# Nanobody edits against a Bacteroidales inhibitor I9 domain-containing protein

The target is an inhibitor I9 domain-containing protein from Bacteroidales, possibly just one domain of it. The site spans strands and neighboring loops, mixing hydrophobic side chains with charged, mostly acidic ones. All complexes here are computer models, so every binding outcome is a prediction rather than a measurement.

Target sequence: MDKISFELQREMNSRPFGEFDVIITLMEGVNADSLNLKSYRVLMSNILAARLTAKEVQALAQNEGVEAIEPDAQVGIL

Starting nanobody: EVQLLESGGGEVQPGGSLRLSCAASGFTLSDGLMSWYRQAPGKQREWVSVIIPSGLKYYAESVKGRFTISRDNAKNTLYLQMSSLRAEDTAVYYCAKIVTRDNGIYVYWGQGTLVTVKP

The two are predicted to dock like this:
């Protein structure tokens, strides 16, 4: 699973029914609307932030428009 | 508290090079979504480049192949290596930390450093 970072895969394995704040990186030219996400925020042109279940992360990893998915570690730091 | 301090700006001739630095404190830089923005005189601020925690790097089309973002985690410092500089690169350059929240996006800004490319 080269699209899902090692750290995110670890988190999903330890909390298989949890939700995860993630950064999603798209291939060049890919429109975020094509991902069928319920909710997301655009950080810049090809980088999104979202809160997803493990199943949603795994489904995104199958999408050819997605380059990488990793934890958004800064969401939980105040 | 989060603080970002840019340095390395100055005057340079067209075709020249500069390296900008951004010293970060109050957080671990490698955990953050770190970016450079710039604001030219009379224009709105525009995104230049980003490095995400995994180390992936992205660039605005206008700077691709000329600018390189990087970080030194031991020094908690972000860099922007600029080469093949052009007059249109003249701007105040800002280091930024981008944080997502349930209700949107929040950006921590540095004070900026001026880059002038002489005609």

Numbering runs sequentially along each chain, without an antibody scheme. Initially, binder Trp47 and Val50 rest against target Met44, the binder's CDR2 loop meets target Glu67 and Glu70, and CDR3 covers target Leu43. Each round edits the working design, meaning the best binder so far, and edits carry forward only where stated.

## Round 1: threonine in place of Asp31, tyrosine in place of Leu33, phenylalanine in place of Tyr58

Predicted binding is weaker, with no reliable placement of the binder. Phenylalanine lacks the hydroxyl that bonds to target Glu67, and tyrosine may crowd CDR1 against target Leu43 and Met44, but neither effect is isolated.

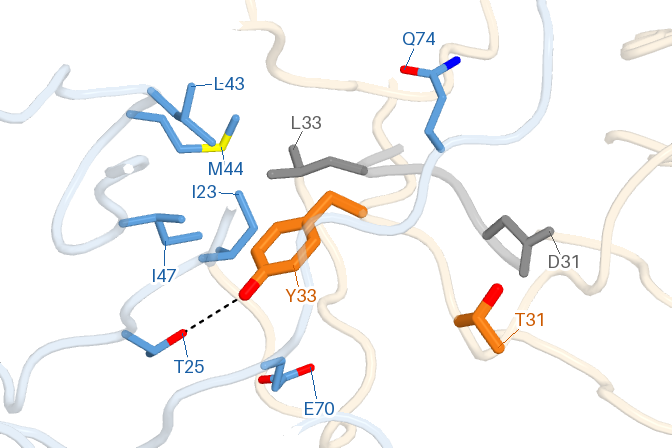
The Tyr33 and Thr31 edits near target Leu43, Met44 and Gln74, with old side chains gray, new ones orange and target residues blue. These views use one predicted model apiece and draw its polar contacts as dashes; the text counts only contacts that most of the models share.

## Round 2: arginine in place of Leu56

The modelled interaction is essentially unchanged. This CDR2 leucine only grazes target Glu67 and Ala68, whereas arginine forms a salt bridge with the first and leans on the second. Binder Lys97 loses its hold on target Gln74, possibly cancelling the gain.

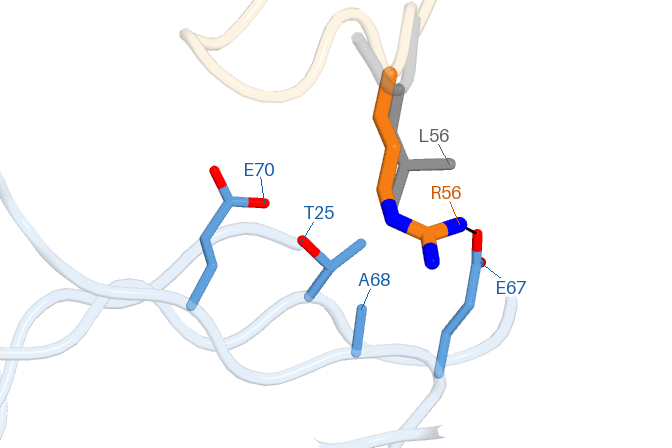
Arginine in place of Leu56, beside target Glu67 and Ala68.

## Round 3: glycine in place of Ser54, phenylalanine in place of Leu56, aspartate in place of Lys97

This combination is expected to hurt. Its geometry is uncertain, but removing side chains that hydrogen-bond to target Glu70 and Gln74 is a plausible cost.

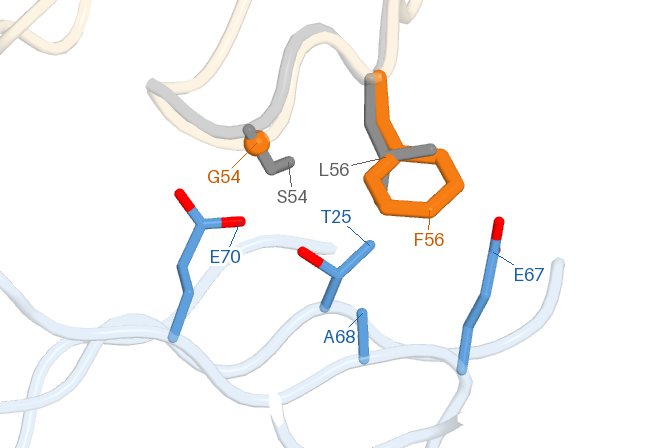
The Phe56 and Gly54 edits, overlaid on the earlier pose near target Glu67 and Glu70.

## Round 4: serine in place of Leu29, aspartate in place of Ile52, arginine in place of Leu56

Predicted binding is far weaker, and no dependable complex emerges. Binder Ile52 lies against target Glu70, so an aspartate there may be repelled, although the accompanying edits could contribute.

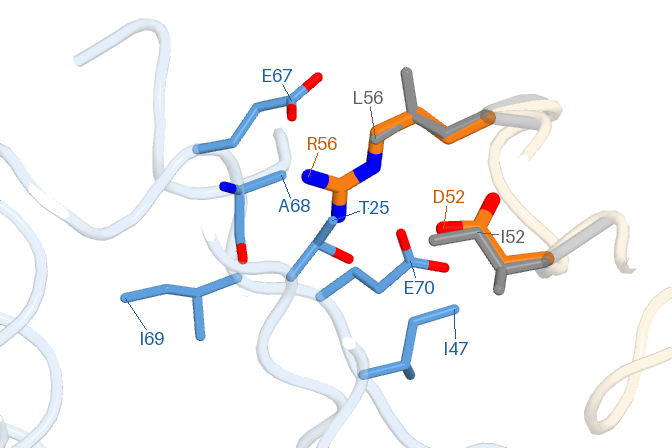
The Asp52 and Arg56 edits, overlaid on the earlier pose near target Glu67 and Glu70.

## Round 5: glutamate in place of Ser54, glycine in place of Leu56, glutamine in place of Tyr58

These CDR2 edits are computed to be strongly unfavorable, leaving the binder's position unresolved. Likely costs include a negative charge beside target Glu70 and the loss of an aromatic ring over target Thr25 and Ile47.

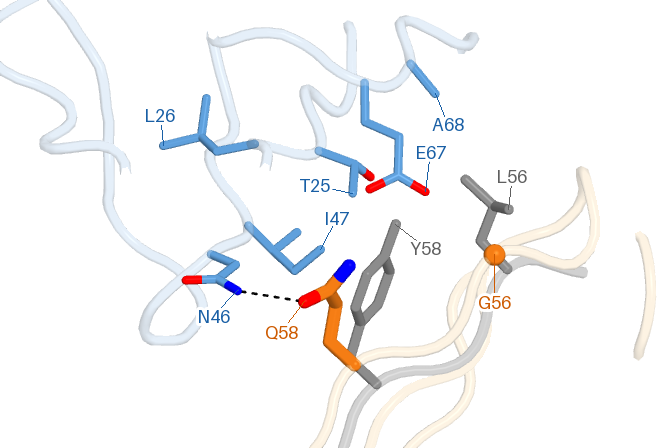
The Gln58 and Gly56 edits near target Thr25, Ile47 and Glu67.

## Round 6: serine in place of Leu29

The modelled interaction gets weaker, with no trustworthy docking. Binder Leu29 has no steady target contact, so contacts don't explain this; it may instead support the shape of CDR1.

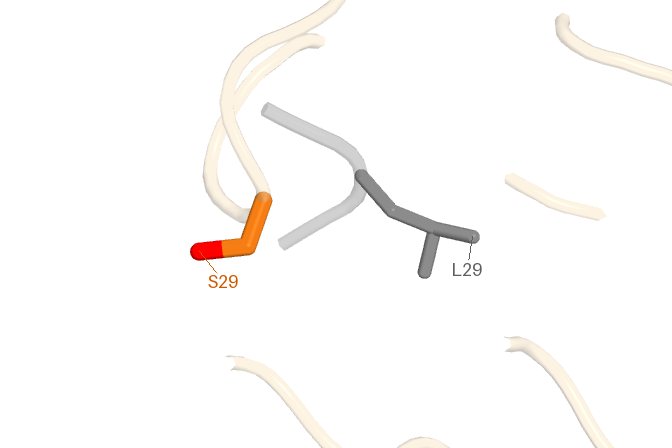
Serine in place of Leu29, with no target residue close enough to draw.

## Round 7: leucine in place of Val50

This edit is expected to hurt. The CDR2 valine sits against target Met44, and the longer leucine may not fit there, though the model is too uncertain to show a clash.

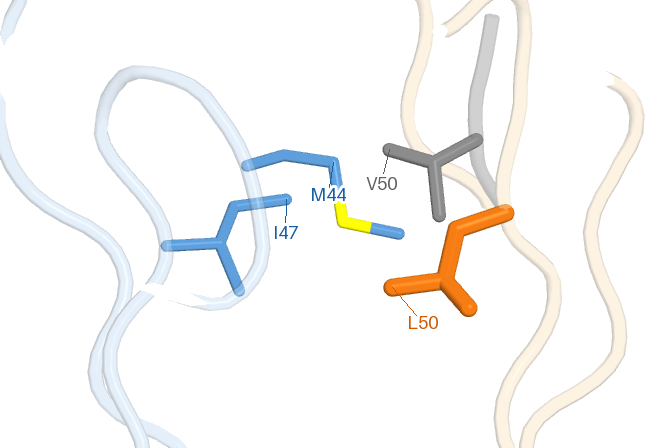
Leucine in place of Val50, near target Met44 and Ile47.

## Round 8: threonine in place of Asp31, arginine in place of Ile52, methionine in place of Pro53

Predicted binding weakens, without a settled pose. Arginine could in principle pair with target Glu70, but two long side chains may disrupt the fit of binder Ile52 and Pro53 against target Glu70 and Ile23.

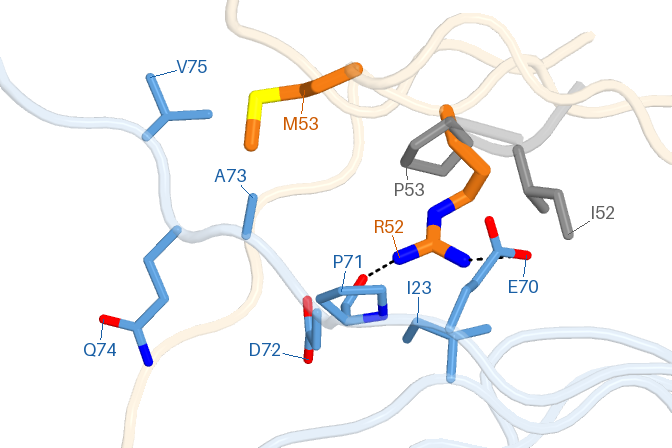
The Arg52 and Met53 edits near target Ile23 and Glu70.

## Round 9: threonine in place of Ser54

The edit is computed to be unfavorable. Serine hydrogen-bonds to target Glu70 through both backbone and side chain. Threonine keeps a hydroxyl, so its extra methyl may disturb that arrangement, but its contacts can't be assigned.

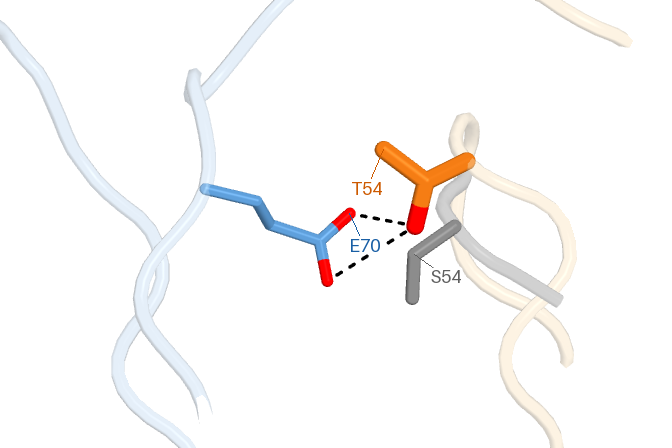
Threonine in place of Ser54, beside target Glu70.

## Round 10: aspartate in place of Ile52

The modelled interaction gets much weaker, and the binder has no clear placement. This edit alone could account for round 4, probably because it trades packing against target Glu70 for charge repulsion.

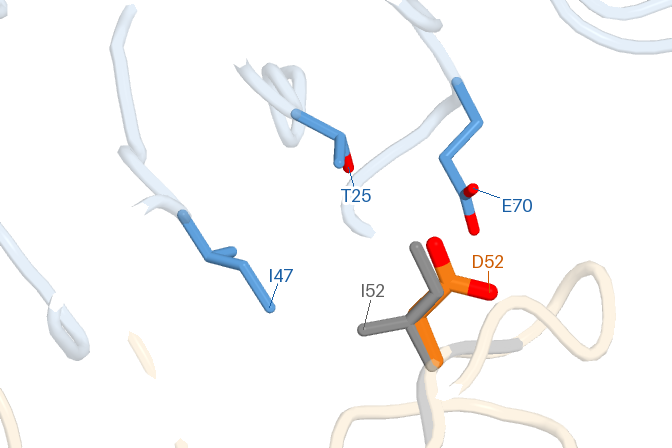
Aspartate in place of Ile52, overlaid on the earlier pose near target Ile47 and Glu70.

## Round 11: aspartate in place of Leu33, phenylalanine in place of both Leu56 and Tyr58

Together these are expected to hurt badly. No reliable structure results, but one suspect is the charge at binder position 33, where leucine brushes the hydrophobic target residues Ile23, Leu43, Met44 and Ile47.

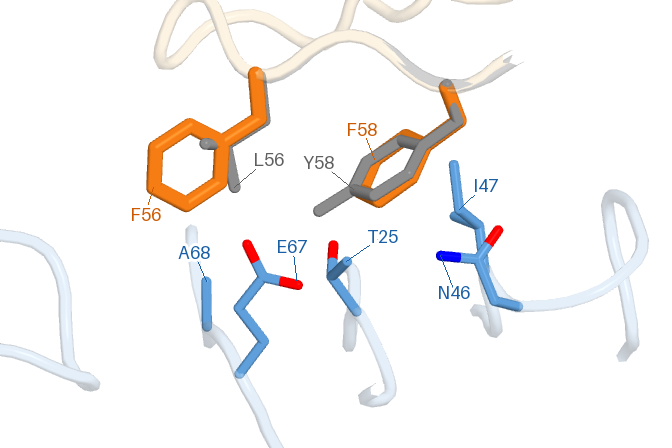
The Phe58 and Phe56 edits, overlaid on the earlier pose near target Ile47 and Glu67.

## Round 12: leucine in place of Ile52, arginine in place of Leu56, aspartate in place of Asn103

Predicted binding is much stronger, and all three edits enter the working design. Binder Leu52 keeps the contact with target Glu70 and also reaches Ile23. Binder Arg56 again pairs with target Glu67, while Asp103 only skims target Arg41.

Elsewhere, binder Asp102 gains bonds to target Arg41 and Arg51, and binder Lys97 releases target Gln74. Since arginine alone makes little difference, the gain presumably needs at least one of the other edits.

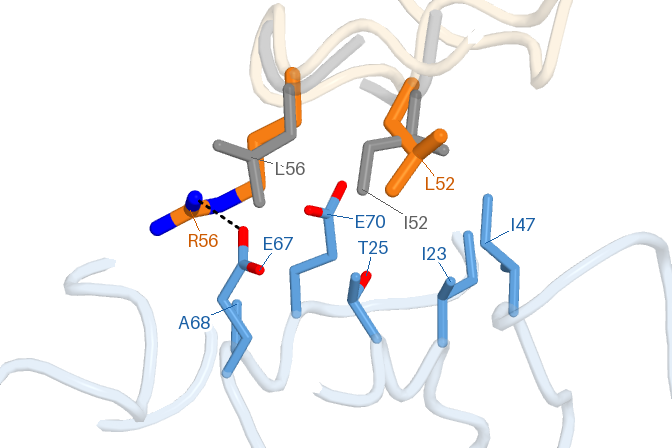
The Leu52 and Arg56 edits near target Ile23, Glu67 and Glu70.

## Round 13: histidine in place of Asp31, lysine in place of Arg56, aspartate in place of Ile105

This set is computed to be unfavorable. Lysine keeps the positive charge but loses the salt bridge to target Glu67. In CDR3, Asp105 pairs with target Arg41 but gives up isoleucine's packing there and on target Leu43. The new bridge apparently cannot repay the losses, which include binder Asp102's bonds.

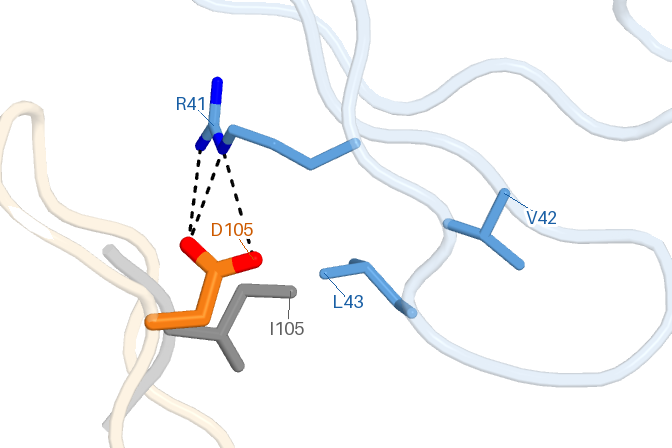
Aspartate in place of Ile105, near target Arg41 and Leu43.

## Round 14: aspartate in place of Thr100, tyrosine in place of Gly104, valine in place of Ile105

The modelled interaction gets weaker. Binder Asp100 gains a salt bridge to target Arg41, but replaces a hydrogen bond to target Asp72 with a probably repulsive like charge. Binder Tyr104 finds no steady partner, and Val105 keeps target Leu43 while losing Arg41.

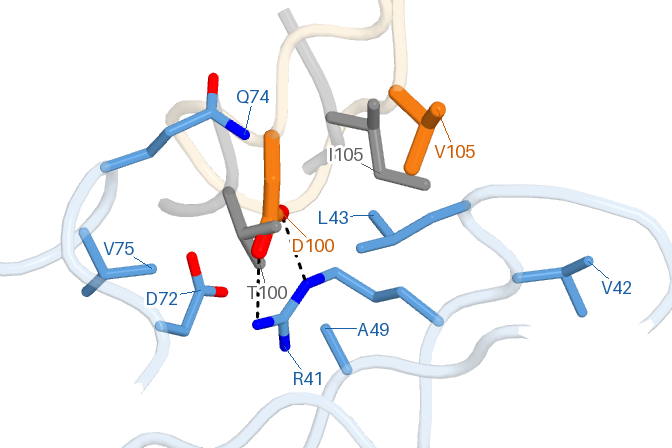
The Asp100 and Val105 edits near target Arg41, Leu43 and Asp72.

## Round 15: arginine in place of Ser35

Predicted binding falls sharply, with no convincing pose. The small serine lightly touches target Met44, and a long, charged side chain probably cannot be accommodated beside that hydrophobic surface.

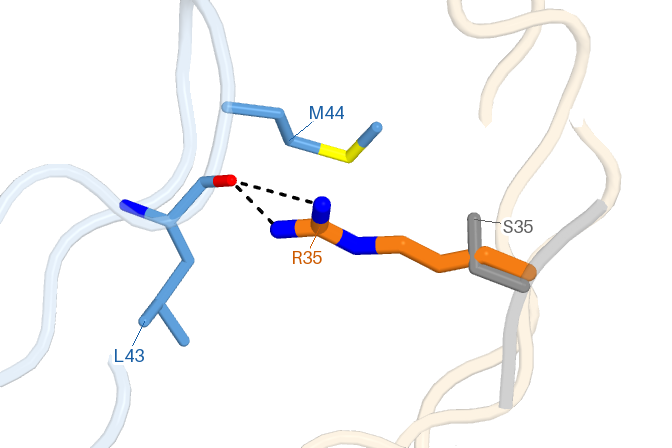
Arginine in place of Ser35, near target Leu43 and Met44.

## Round 16: histidine in place of Tyr58

This edit is expected to help and joins the working design. Histidine stays against target Ile47 but drops tyrosine's contact with target Thr25 and hydrogen bond to Glu67. That bond appears dispensable, though the contacts don't explain the gain.

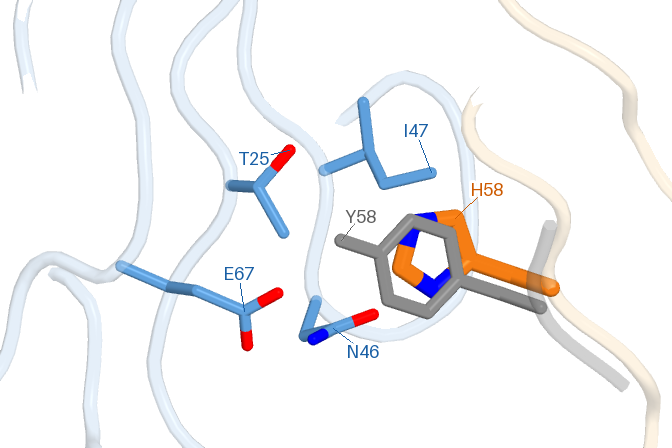
Histidine in place of Tyr58, near target Thr25, Ile47 and Glu67.

## Round 17: threonine in place of Asp31, alanine in place of Pro53, aspartate in place of Gly104

Predicted binding stays about level. All three positions make only glancing contact before and after. Binder Asp102 loses its bonds while binder Glu61 moves clear of target Glu28's like charge, effects that may offset each other.

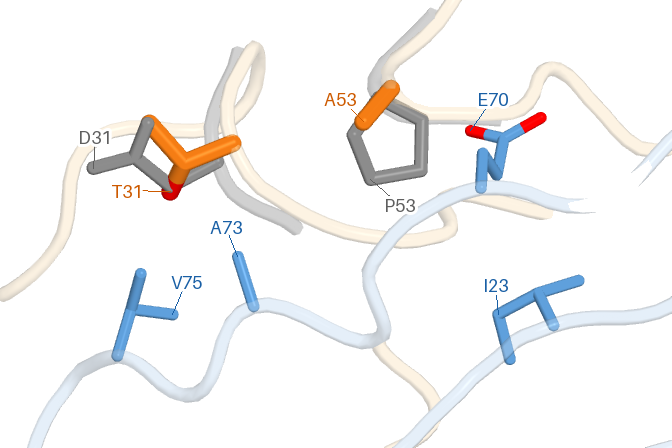
The Thr31 and Ala53 edits near target Glu70, Ala73 and Val75.

## Round 18: serine in place of Leu29, alanine in place of Pro53, glycine in place of Asp102

The modelled interaction gets stronger, and all three edits are kept. The new residues hardly touch the target, and Asp102's bonds to target Arg41 and Arg51 disappear. However, binder Gly26 and Thr28 now pair backbone to backbone with target Leu78 and Gly76, and binder Phe27 settles on target Val75.

A rearranged CDR1 may explain the gain, but no single edit can be credited. Ser29 alone is unfavorable in round 6, so its effect may depend on context.

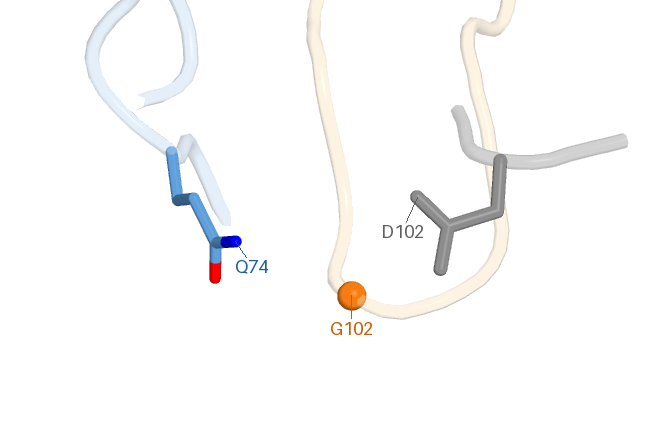
Glycine in place of Asp102 near target Gln74, with the old binder overlaid on the new pose.

## What this target wants from a binder

The best design overall comes from round 18, with far stronger predicted binding than the start. It carries Ser29, Leu52, Ala53, Arg56, His58, Gly102 and Asp103.

Final nanobody: EVQLLESGGGEVQPGGSLRLSCAASGFTSSDGLMSWYRQAPGKQREWVSVILASGRKHYAESVKGRFTISRDNAKNTLYLQMSSLRAEDTAVYYCAKIVTRGDGIYVYWGQGTLVTVKP

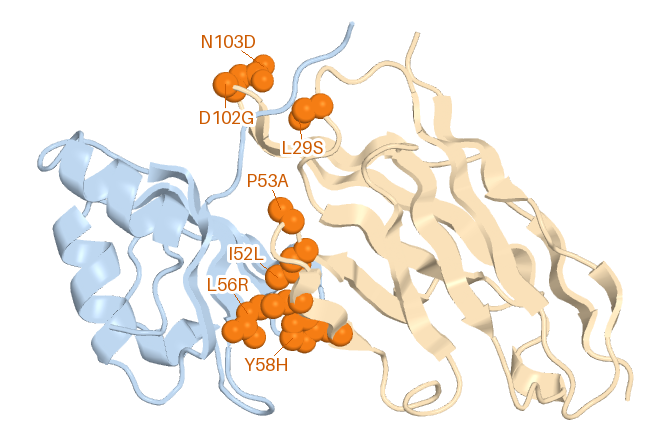
The final complex, with the target pale blue, the binder pale orange and side chains that differ from the start as orange spheres.

The predictions favor hydrophobic cover for the target's strands: binder Trp47 and Val50 on target Met44, binder Ile98 and Ile105 on target Leu43, and binder Leu33 on target Ile23. Target Ile47 is best served by leucine at binder position 52 and histidine at 58.

For the acidic residues, they favor binder Ser54 bonding to target Glu70, binder Thr100 bonding to target Asp72, and binder Arg56 pairing with target Glu67, though that pair does little alone. The target's tail, Val75 to Leu78, takes backbone hydrogen bonds from CDR1 and CDR3, plus aromatic packing from binder Phe27 and Tyr108.

In the binder, the predictions argue against aspartate at 52, arginine at 35 and even modest extra bulk at 50 or 54. Acidic side chains at 33, 100 and 105 also look unfavorable, though that evidence comes only from combined edits.